# Tuning an antibody Fv against a PC4 domain protein

The target was a protein containing a transcriptional coactivator p15 (PC4) C-terminal domain. Its binding site combined glutamate-rich strands with a helical face carrying acidic, polar and hydrophobic side chains.

Target sequence: MPEFTFEIEEKLLVLSENDKGWTKELNRVSFNGAPAKYDIRSWSPDHTKMGKGITLTNDEFQIMVDAFSNKK

Starting Fv: VH: QVQLVQSGAEVKKPGASVKVSCKASGYTFTAYTMHWVRQAPGQGLEWMGYIITSNGKAKYNEKFKGKATMTSDTSASTAYMELSSLRSDDTAVYYCARRSFLRLSLAYWGQGTTVTVSS VL: DIVMTQSPSTLSASVGDRVTITCKASQSVSKYLAWYQQKPGKAPKLLISDASKLQSGVPSRFSGSGSGTEFTLTISSLQPDDFATYFCQQHYNTPLTFGQGTKLEIK

The predicted pose of the binder on its target:
């Protein structure tokens, strides 16, 4: 990719916020125009800067959901 | 309460354009994409695309590129879809819809806007 | 595009019957499968998300099952209000795609 891009397509959950207004969030994010995936990541207050995070495919996300749904 | 209220029915001639509105209430408008779905008379449902309400960028089903233009006005919590160069096979009901919590299933629907294209 | 195929296209049944509608995907959609009910002149109503998760306010006689490429919607005892058209929809990837619909008619 000659130029890195990202778009937050869906804002899903805010998990935490620190004293400087940075949030840890679960969102659906498109990187470099690709179909959006689930993404857990820190964000600046205006969401223009990405912190550290990890992307989950739809299949990976469903594995996690199934594991919690099956534990009662 | 999530509500999506669409503009009223339209009757147009071939070659004209139409702009359908979808006013949202009961949630944070910029947190959710707004989807558009069409249903031709007696037919099934076709997903047309969505607008990313937080930045105004739209993503289209390839079938509708060049036909549909999706926009939004965040100050009015309103999404718009414009259809250009109307033909008789554009006659359909057009729905706006908002996704479910955490998923892309469509939990909330507008009442639909009937667009009729006839000579 | 992920093609969704429903069967049957039309189903005739009586009040009290158990009915089953099948939806097949052209490739795996995991559990990302929704079911909608639509009555004439009305918007579709989401019944089930994630293959089997019943939406709030939907009667318990509706149930869904399946994963991967094959899914079913079951109505355990038909009521008069259930005569409508039903659509499946994958919500795994864009473009989001719907099945062709199953019209459930009174016998």
């Amino acid at each position: 990719m000659p130029e890195f891009t990202f778009e937050i397509e869906e804002k899903l959950l805010v998990l935490s916020e620190n004293d400087k207004g940075w949030t840890k969030e679960l969102n659906r994010v498109s990187f470099n125009g690709a179909p959006a995936k689930y993404d857990i990541r820190s964000w600046s207050p205006d969401h223009t800067k990405m912190g550290k995070g990890i992307t989950l495919t739809n299949d990976e996300f469903q594995i996690m959901v199934d594991a919690f749904s099956n534990k009662k | 309460q999530v509500q999506l209220v669409q503009s009223g029915a339209e009757v147009k001639k071939p070659g004209a354009s139409v702009k359908v509105s979808c006013k949202a209430s009961g949630y944070t408008f910029t947190a959710y994409t707004m989807h558009w779905v069409r249903q031709a008379p007696g037919q099934g449902l076709e997903w047309m695309g969505y607008i990313i309400t937080s930045n105004g960028k739209a993503k289209y089903n390839e079938k509708f590129k060049g036909k549909a233009t999706m926009t939004s006005d965040t100050s009015a919590s309103t999404a718009y879809m414009e259809l250009s160069s109307l033909r008789s096979d554009d006659t359909a009901v057009y729905y706006c819809a908002r996704r479910s919590f955490l998923r892309l299933s469509l939990a909330y629907w507008g009442q639909g806007t009937t667009v009729t294209v006839s000579s | 595009d992920i093609v969704m195929t429903q069967s049957p296209s039309t189903l005739s049944a009586s009040v009290g019957d158990r009915v089953t509608i099948t939806c097949k995907a052209s490739q795996s959609v995991s559990k990302y499968l929704a079911w909608y009910q639509q009555k004439p002149g009305k918007a579709p109503k989401l019944l089930i998300s994630d293959a089997s998760k019943l939406q709030s306010g939907v009667p318990s006689r509706f149930s869904g099952s399946g994963s991967g490429t094959e899914f079913t919607l079951t109505i355990s005892s038909l009521q008069p209000d259930d005569f409508a058209t039903y659509f499946c929809q994958q919500h795994y990837n864009t473009p989001l795609t719907f099945g062709q619909g199953t019209k459930l008619e009174i016998k």

The strands contributed Glu7 through Leu13, Leu26, Arg28 and Tyr38, and the helical face ran from Asn58 to Ser69. Antibody residues are marked VH or VL and numbered sequentially along each chain. All structures and outcomes were computed, and none was measured experimentally. Each variant was made from the incumbent, the best design so far, and compared with it.

## The rim of the interface

The first variant changed VH Thr30 to Gln, at a CDR-H1 position with no stable target contact. It outperformed the starting design in silico and became the incumbent. Glutamine made no lasting contact either, so the contacts did not explain the gain.

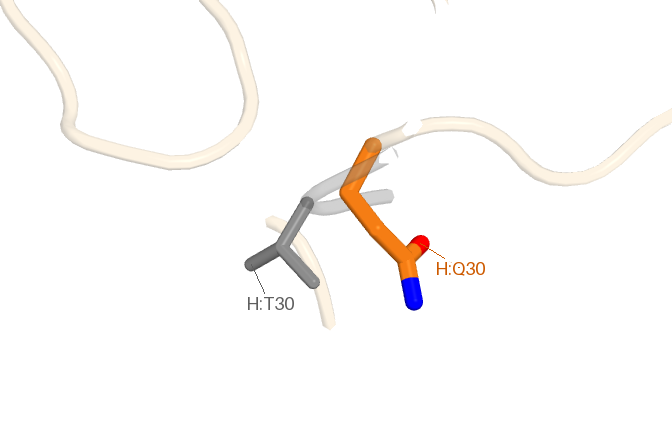
VH Thr30 to Gln, with the old side chain gray and the new one orange; target residues, blue in other close-ups, were too distant to draw. Here and below, any dashes link polar atoms that lie close in one sampled model; the discussion ignores those that don't recur across predictions.

VL Lys53 to His replaced a CDR-L2 lysine that formed a salt bridge with target Asp66. The modelled interface improved, and the mutation was kept. Histidine had no persistent target partner. Removing the lysine may have left Asp66 more available to another antibody side chain.

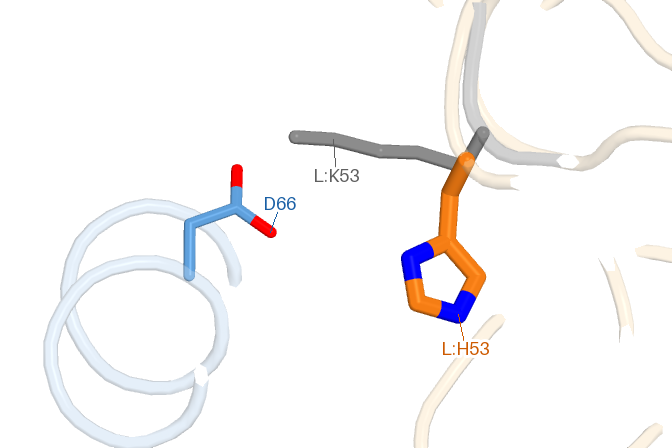
VL Lys53 to His, shown with target Asp66.

## Along the acidic strand

VH Ser54 to His altered a CDR-H2 residue that only grazed target Ile8. The calculation had no real preference, so serine stayed. Histidine hydrogen-bonded to the Ile8 backbone, but VH Lys59 lost its salt bridge with target Glu7, possibly cancelling the benefit.

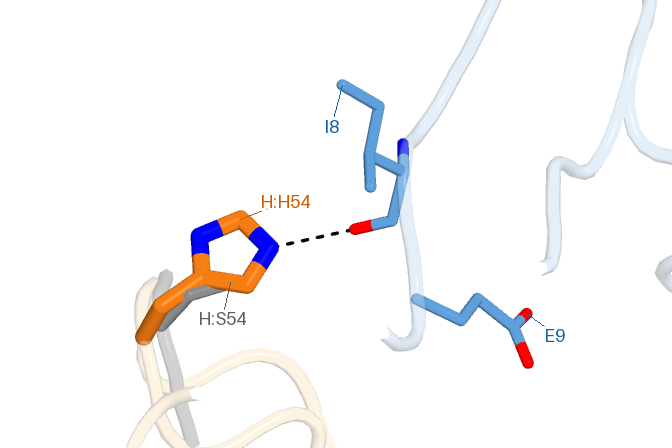
VH Ser54 to His beside target Ile8 and Glu9.

Next came VH Thr33 to Val. The threonine lay against target Glu9 and Glu10, hydrogen-bonding to Glu10 through both backbone and side chain. The variant performed about as well as the incumbent and was not adopted. Valine kept the packing and backbone bond, while the hydroxyl bond disappeared and VH Arg99 stopped packing against Glu10. The hydroxyl therefore seemed dispensable.

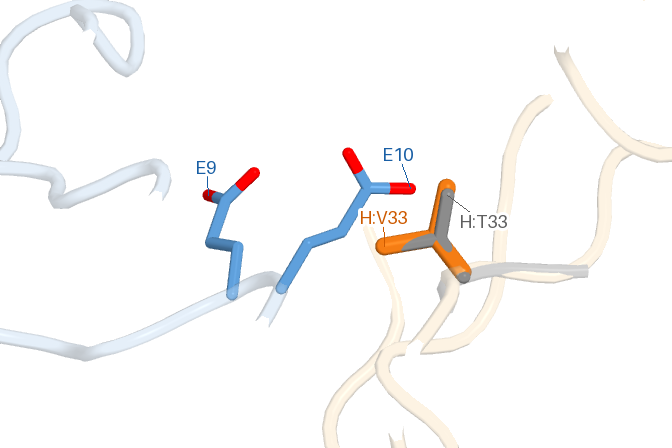
VH Thr33 to Val with target Glu9 and Glu10.

## Facing the helix

VL Asp50 to His changed a CDR-L2 residue in marginal contact with target Gln62. It underperformed in silico and was dropped. Histidine rested against Gln62 and VH Phe101 reached target Leu26, but VH Arg99 lost its packing with target Glu10 and its hydrogen bond to target Tyr38. Those indirect losses probably outweighed the gains.

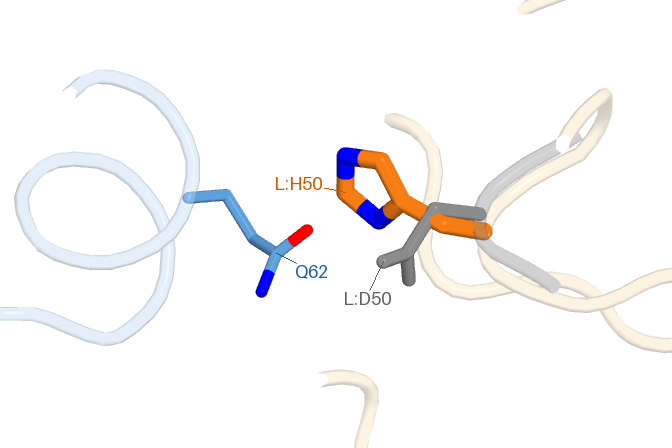
VL Asp50 to His next to target Gln62.

VH Arg103 to Tyr replaced a CDR-H3 arginine that, in the incumbent, formed a salt bridge with target Asp66. The modelled interface deteriorated sharply. Tyrosine leaned on target Gln62 instead, and the bridge from VH Lys59 to target Glu7 also vanished. A neutral ring was apparently a poor substitute for the charge pair, and arginine stayed.

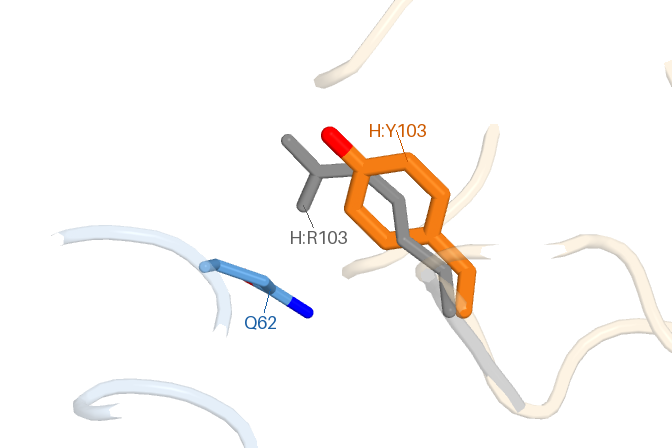
VH Arg103 to Tyr near target Gln62, with the old binder superimposed on the new pose.

## Around target Glu9

VH Thr33 to Arg put a positive charge where threonine contacted target Glu9 and Glu10. The calculation disfavored it, and it was discarded. Arginine formed a salt bridge with Glu9, and VH Ser54 gained a bond to the target Ile8 backbone. However, the new charge sat near target Arg28, VH Tyr50 lost its hold on Glu9, and VH Ile52 lost contact with target Glu7. Repulsion and disturbed neighbors likely cost more than the bridge returned.

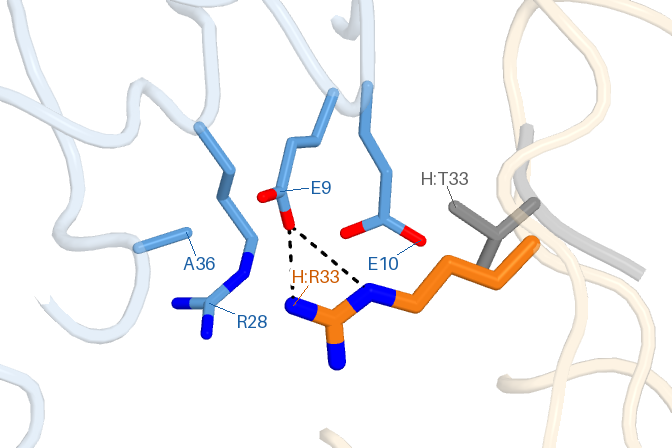
VH Thr33 to Arg among target Glu9, Glu10, Arg28 and Ala36.

VH Ile52 to Val shortened a side chain that lay across target Glu7 and Glu9. The result was essentially level, leaving the incumbent in place. Valine touched only Glu9, and VH Lys57 lost its salt bridge with Glu7, suggesting some tolerance at that end of the strand.

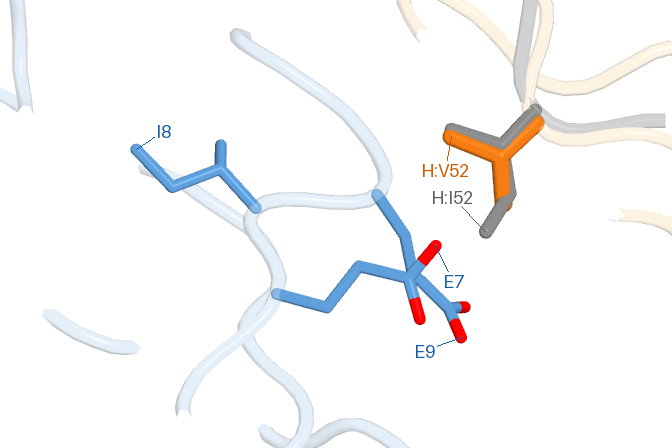
VH Ile52 to Val alongside target Glu7, Ile8 and Glu9.

## Between helix and strands

VL Tyr32 to Ser removed a CDR-L1 ring that contacted target Asn58, Asp59 and Gln62, with hydrogen bonds to the Asn58 and Asp59 backbones and the Asp59 side chain. This variant was favored by the calculation and became the incumbent. Serine only brushed Asp59, while VH Leu104 gained packing against Asn58. The tyrosine may have occupied space that CDR-H3 could use better.

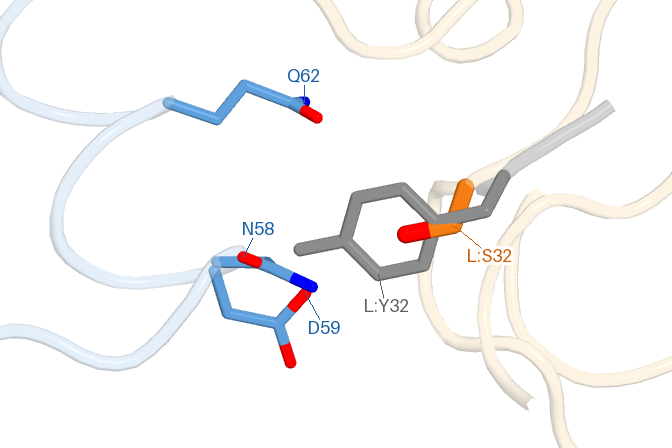
VL Tyr32 to Ser with target Asn58, Asp59 and Gln62.

VH Thr33 to Leu placed a larger aliphatic group where threonine met target Glu9 and Glu10. The modelled interface held about even, and threonine was retained. Leucine preserved the local packing and backbone bond. Elsewhere, VH Arg99 shifted its packing from target Glu10 to Leu12, VH Tyr50 and VH Phe101 lost packing with target Glu9 and Leu13 respectively, and VL Asp50 neared the like charge of target Asp66. The site seemed able to absorb this much bulk without benefiting.

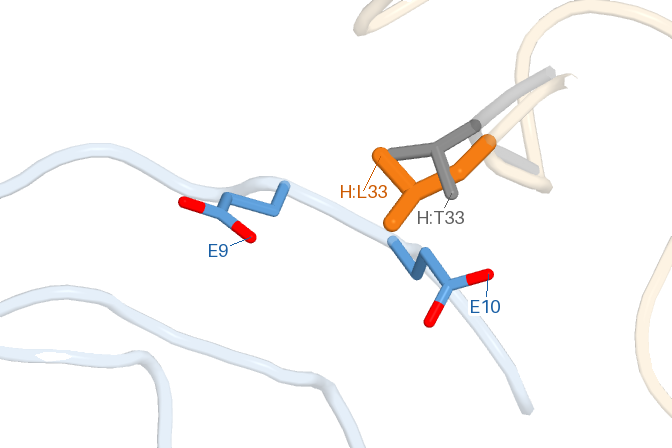
VH Thr33 to Leu against target Glu9 and Glu10.

VH Leu104 to Trp enlarged the residue nestled against target Arg28 and Asn58. It underperformed by a wide margin in silico and was rejected. Tryptophan contacted target Glu10 and Arg28 but no longer Asn58, suggesting that the indole fitted this space poorly.

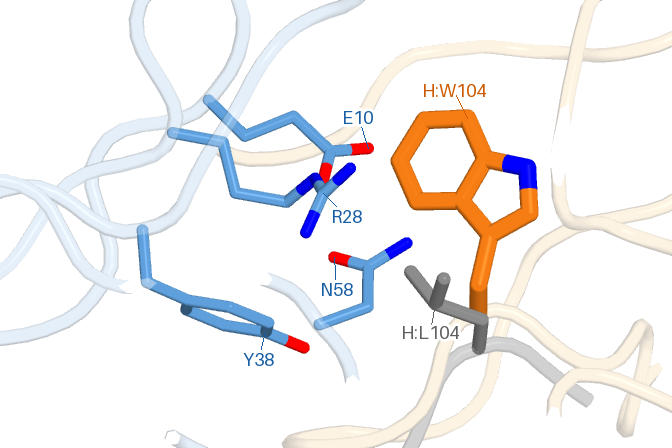
VH Leu104 to Trp amid target Glu10, Arg28, Tyr38 and Asn58.

VL Asp50 to Thr changed an aspartate that by then sat against target Gln62. The modelled interface deteriorated, so aspartate stayed. Threonine kept that contact, and VH Arg103 and VH Leu104 gained packing, but VH Arg99 lost its salt bridge and packing with target Glu10 and its bond to target Tyr38. As with histidine, disturbing VH Arg99 was the likely cost.

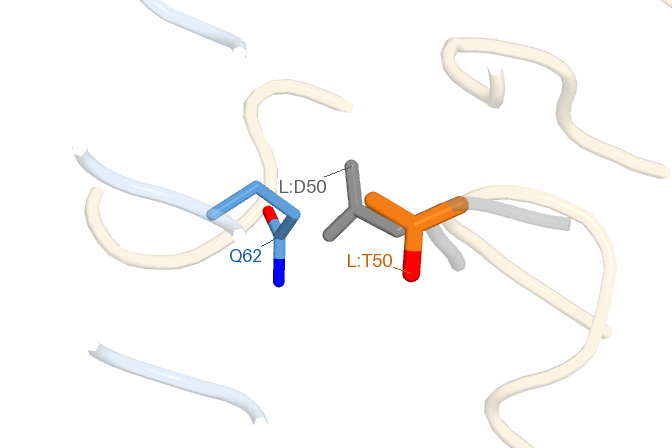
VL Asp50 to Thr beside target Gln62.

## The CDR-H1 and CDR-H3 contacts

VH Arg103 to Gln exchanged the salt-bridge partner of target Asp66 for a neutral amide. The variant was disfavored by the calculation and set aside. Glutamine only skimmed target Tyr38, Gln62 and Val65, so polarity alone apparently could not replace arginine's charge and reach.

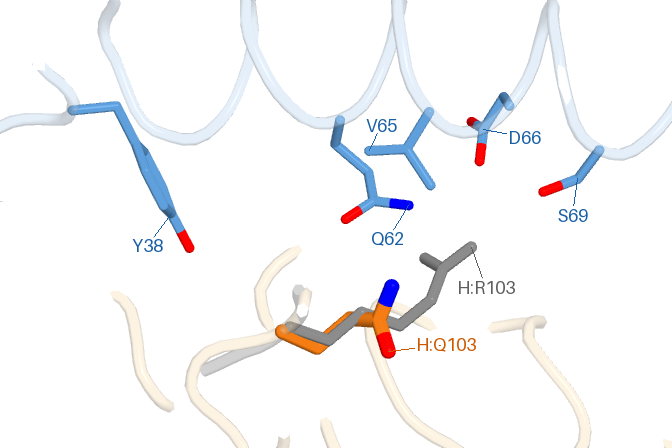
VH Arg103 to Gln with target Tyr38, Gln62, Val65, Asp66 and Ser69.

VH Thr33 to Tyr introduced a ring where threonine touched target Glu9 and bonded to Glu10. It underperformed severely in silico and was not kept. No reliable binding pose emerged, so there were no new contacts to interpret. Crowding against the strand was a plausible cause.

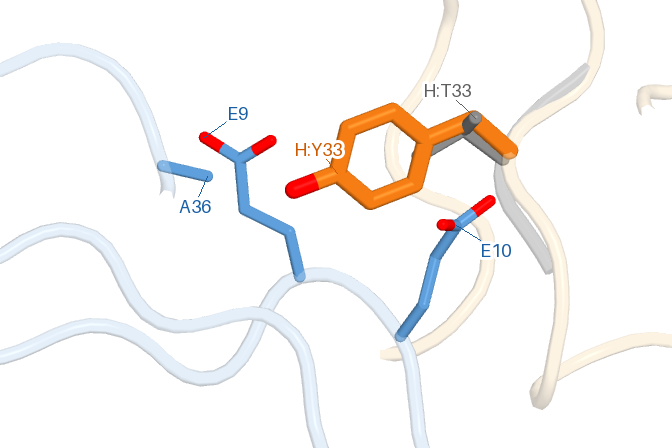
VH Thr33 to Tyr, overlaid on the earlier design's pose, with target Glu9, Glu10 and Ala36.

VH Gln30 to Thr restored the original residue at a position still lacking a stable target contact. The calculation saw little difference, and glutamine remained. Threonine also found no partner, and the tie suggested that the earlier gain depended on context or was not robust.

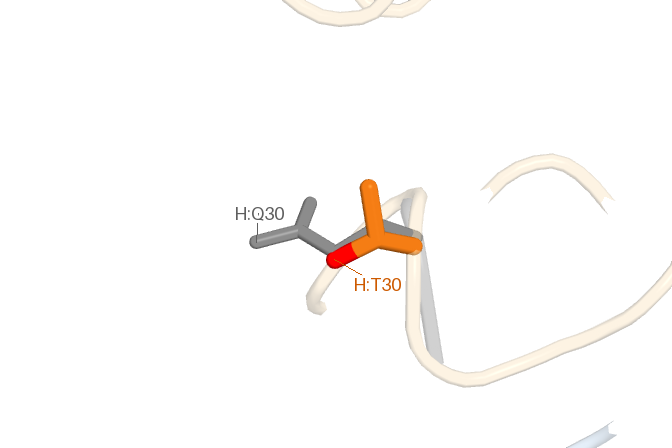
VH Gln30 to Thr, with no target residue near enough to draw.

VH Arg103 to Tyr was then tried in the background containing VL Ser32, where arginine still paired with target Asp66. The modelled interface deteriorated, though less steeply than before, and arginine was retained. Tyrosine again settled against target Gln62, pointing once more to the missing salt bridge.

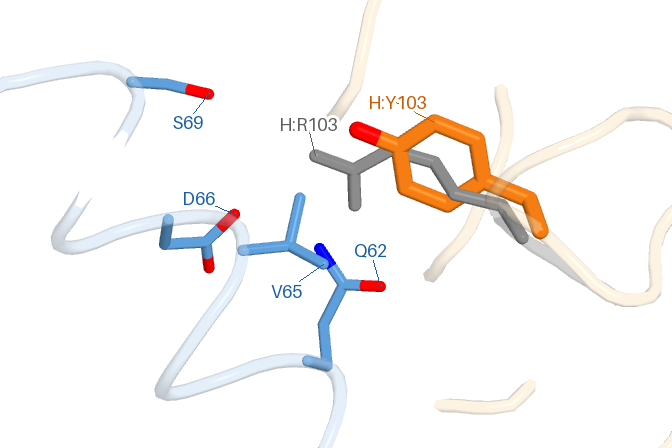
VH Arg103 to Tyr facing target Gln62, Val65, Asp66 and Ser69.

VH Ala31 to Tyr altered a residue whose backbone hydrogen-bonded to that of target Lys11. It roughly matched the incumbent in silico and was not carried forward. Tyrosine kept the bond and added packing against Lys11, so the main chain probably mattered more than the side chain.

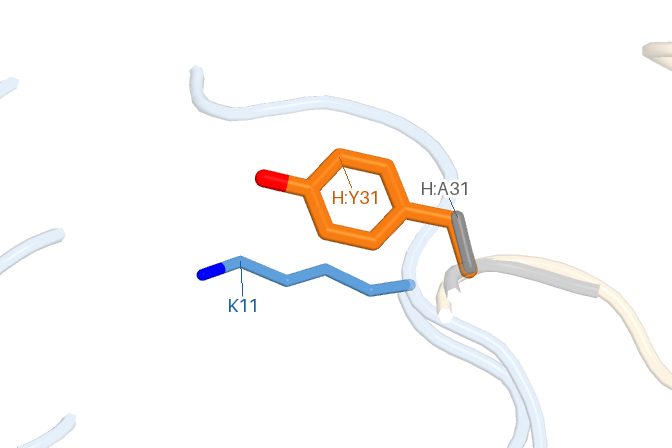
VH Ala31 to Tyr next to target Lys11.

VH Leu104 to Val trimmed the side chain that contacted target Arg28 and Asn58. The calculation disfavored it, and leucine stayed. Valine lay against target Tyr38 instead, and VH Leu102 gained a backbone hydrogen bond to that residue. Valine was probably too short to span leucine's contacts.

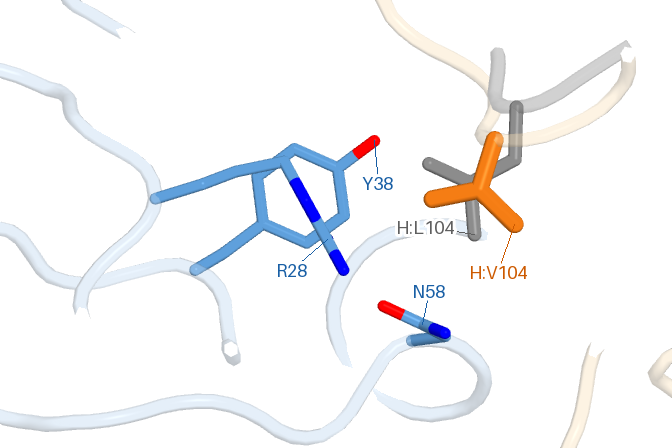
VH Leu104 to Val with target Arg28, Tyr38 and Asn58.

## The whole interface

The best design carried VH Thr30 to Gln, VL Lys53 to His and VL Tyr32 to Ser. It far outperformed the starting Fv in silico, and its interface was predicted with confidence.

Final Fv: VH: QVQLVQSGAEVKKPGASVKVSCKASGYTFQAYTMHWVRQAPGQGLEWMGYIITSNGKAKYNEKFKGKATMTSDTSASTAYMELSSLRSDDTAVYYCARRSFLRLSLAYWGQGTTVTVSS VL: DIVMTQSPSTLSASVGDRVTITCKASQSVSKSLAWYQQKPGKAPKLLISDASHLQSGVPSRFSGSGSGTEFTLTISSLQPDDFATYFCQQHYNTPLTFGQGTKLEIK

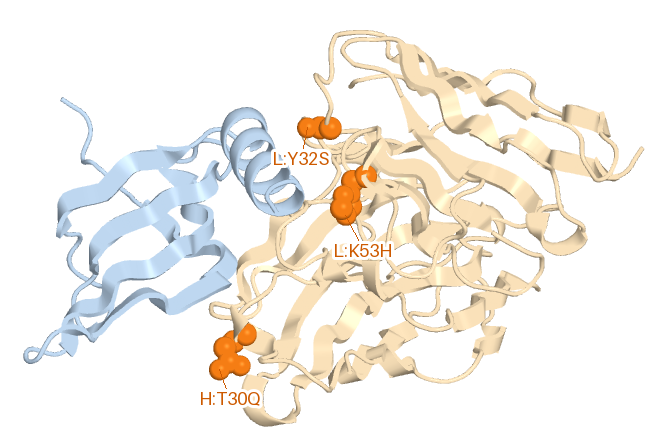
The final complex, with the target pale blue, the binder pale orange and the side chains that differ from the start as orange spheres.

Along the strand, the predictions favored backbone hydrogen bonds from VH Ala31 and VH Thr33 to target Lys11 and Glu10, supported by VH Tyr50 at target Glu9. VH position 33 suited a small or medium uncharged side chain: threonine, valine and leucine were comparable.

In CDR-H3, they favored VH Arg103 paired with target Asp66, a leucine-sized VH residue 104 against target Arg28 and Asn58, and an undisturbed VH Arg99 engaging target Glu10 and Tyr38. VH Phe101 covered target Leu12 and Leu13, and VH Leu102 covered target Phe61 and Val65, although neither hydrophobic residue was varied.

In VL, the calculation preferred a small serine at 32, histidine over lysine at 53 and the original aspartate at 50, perhaps because these let CDR-H3 sit well. The changes to avoid, by these predictions, were arginine or tyrosine at VH 33, a neutral residue at VH 103, a larger or smaller one at VH 104, and new contacts gained at the expense of VH Arg99's bonds.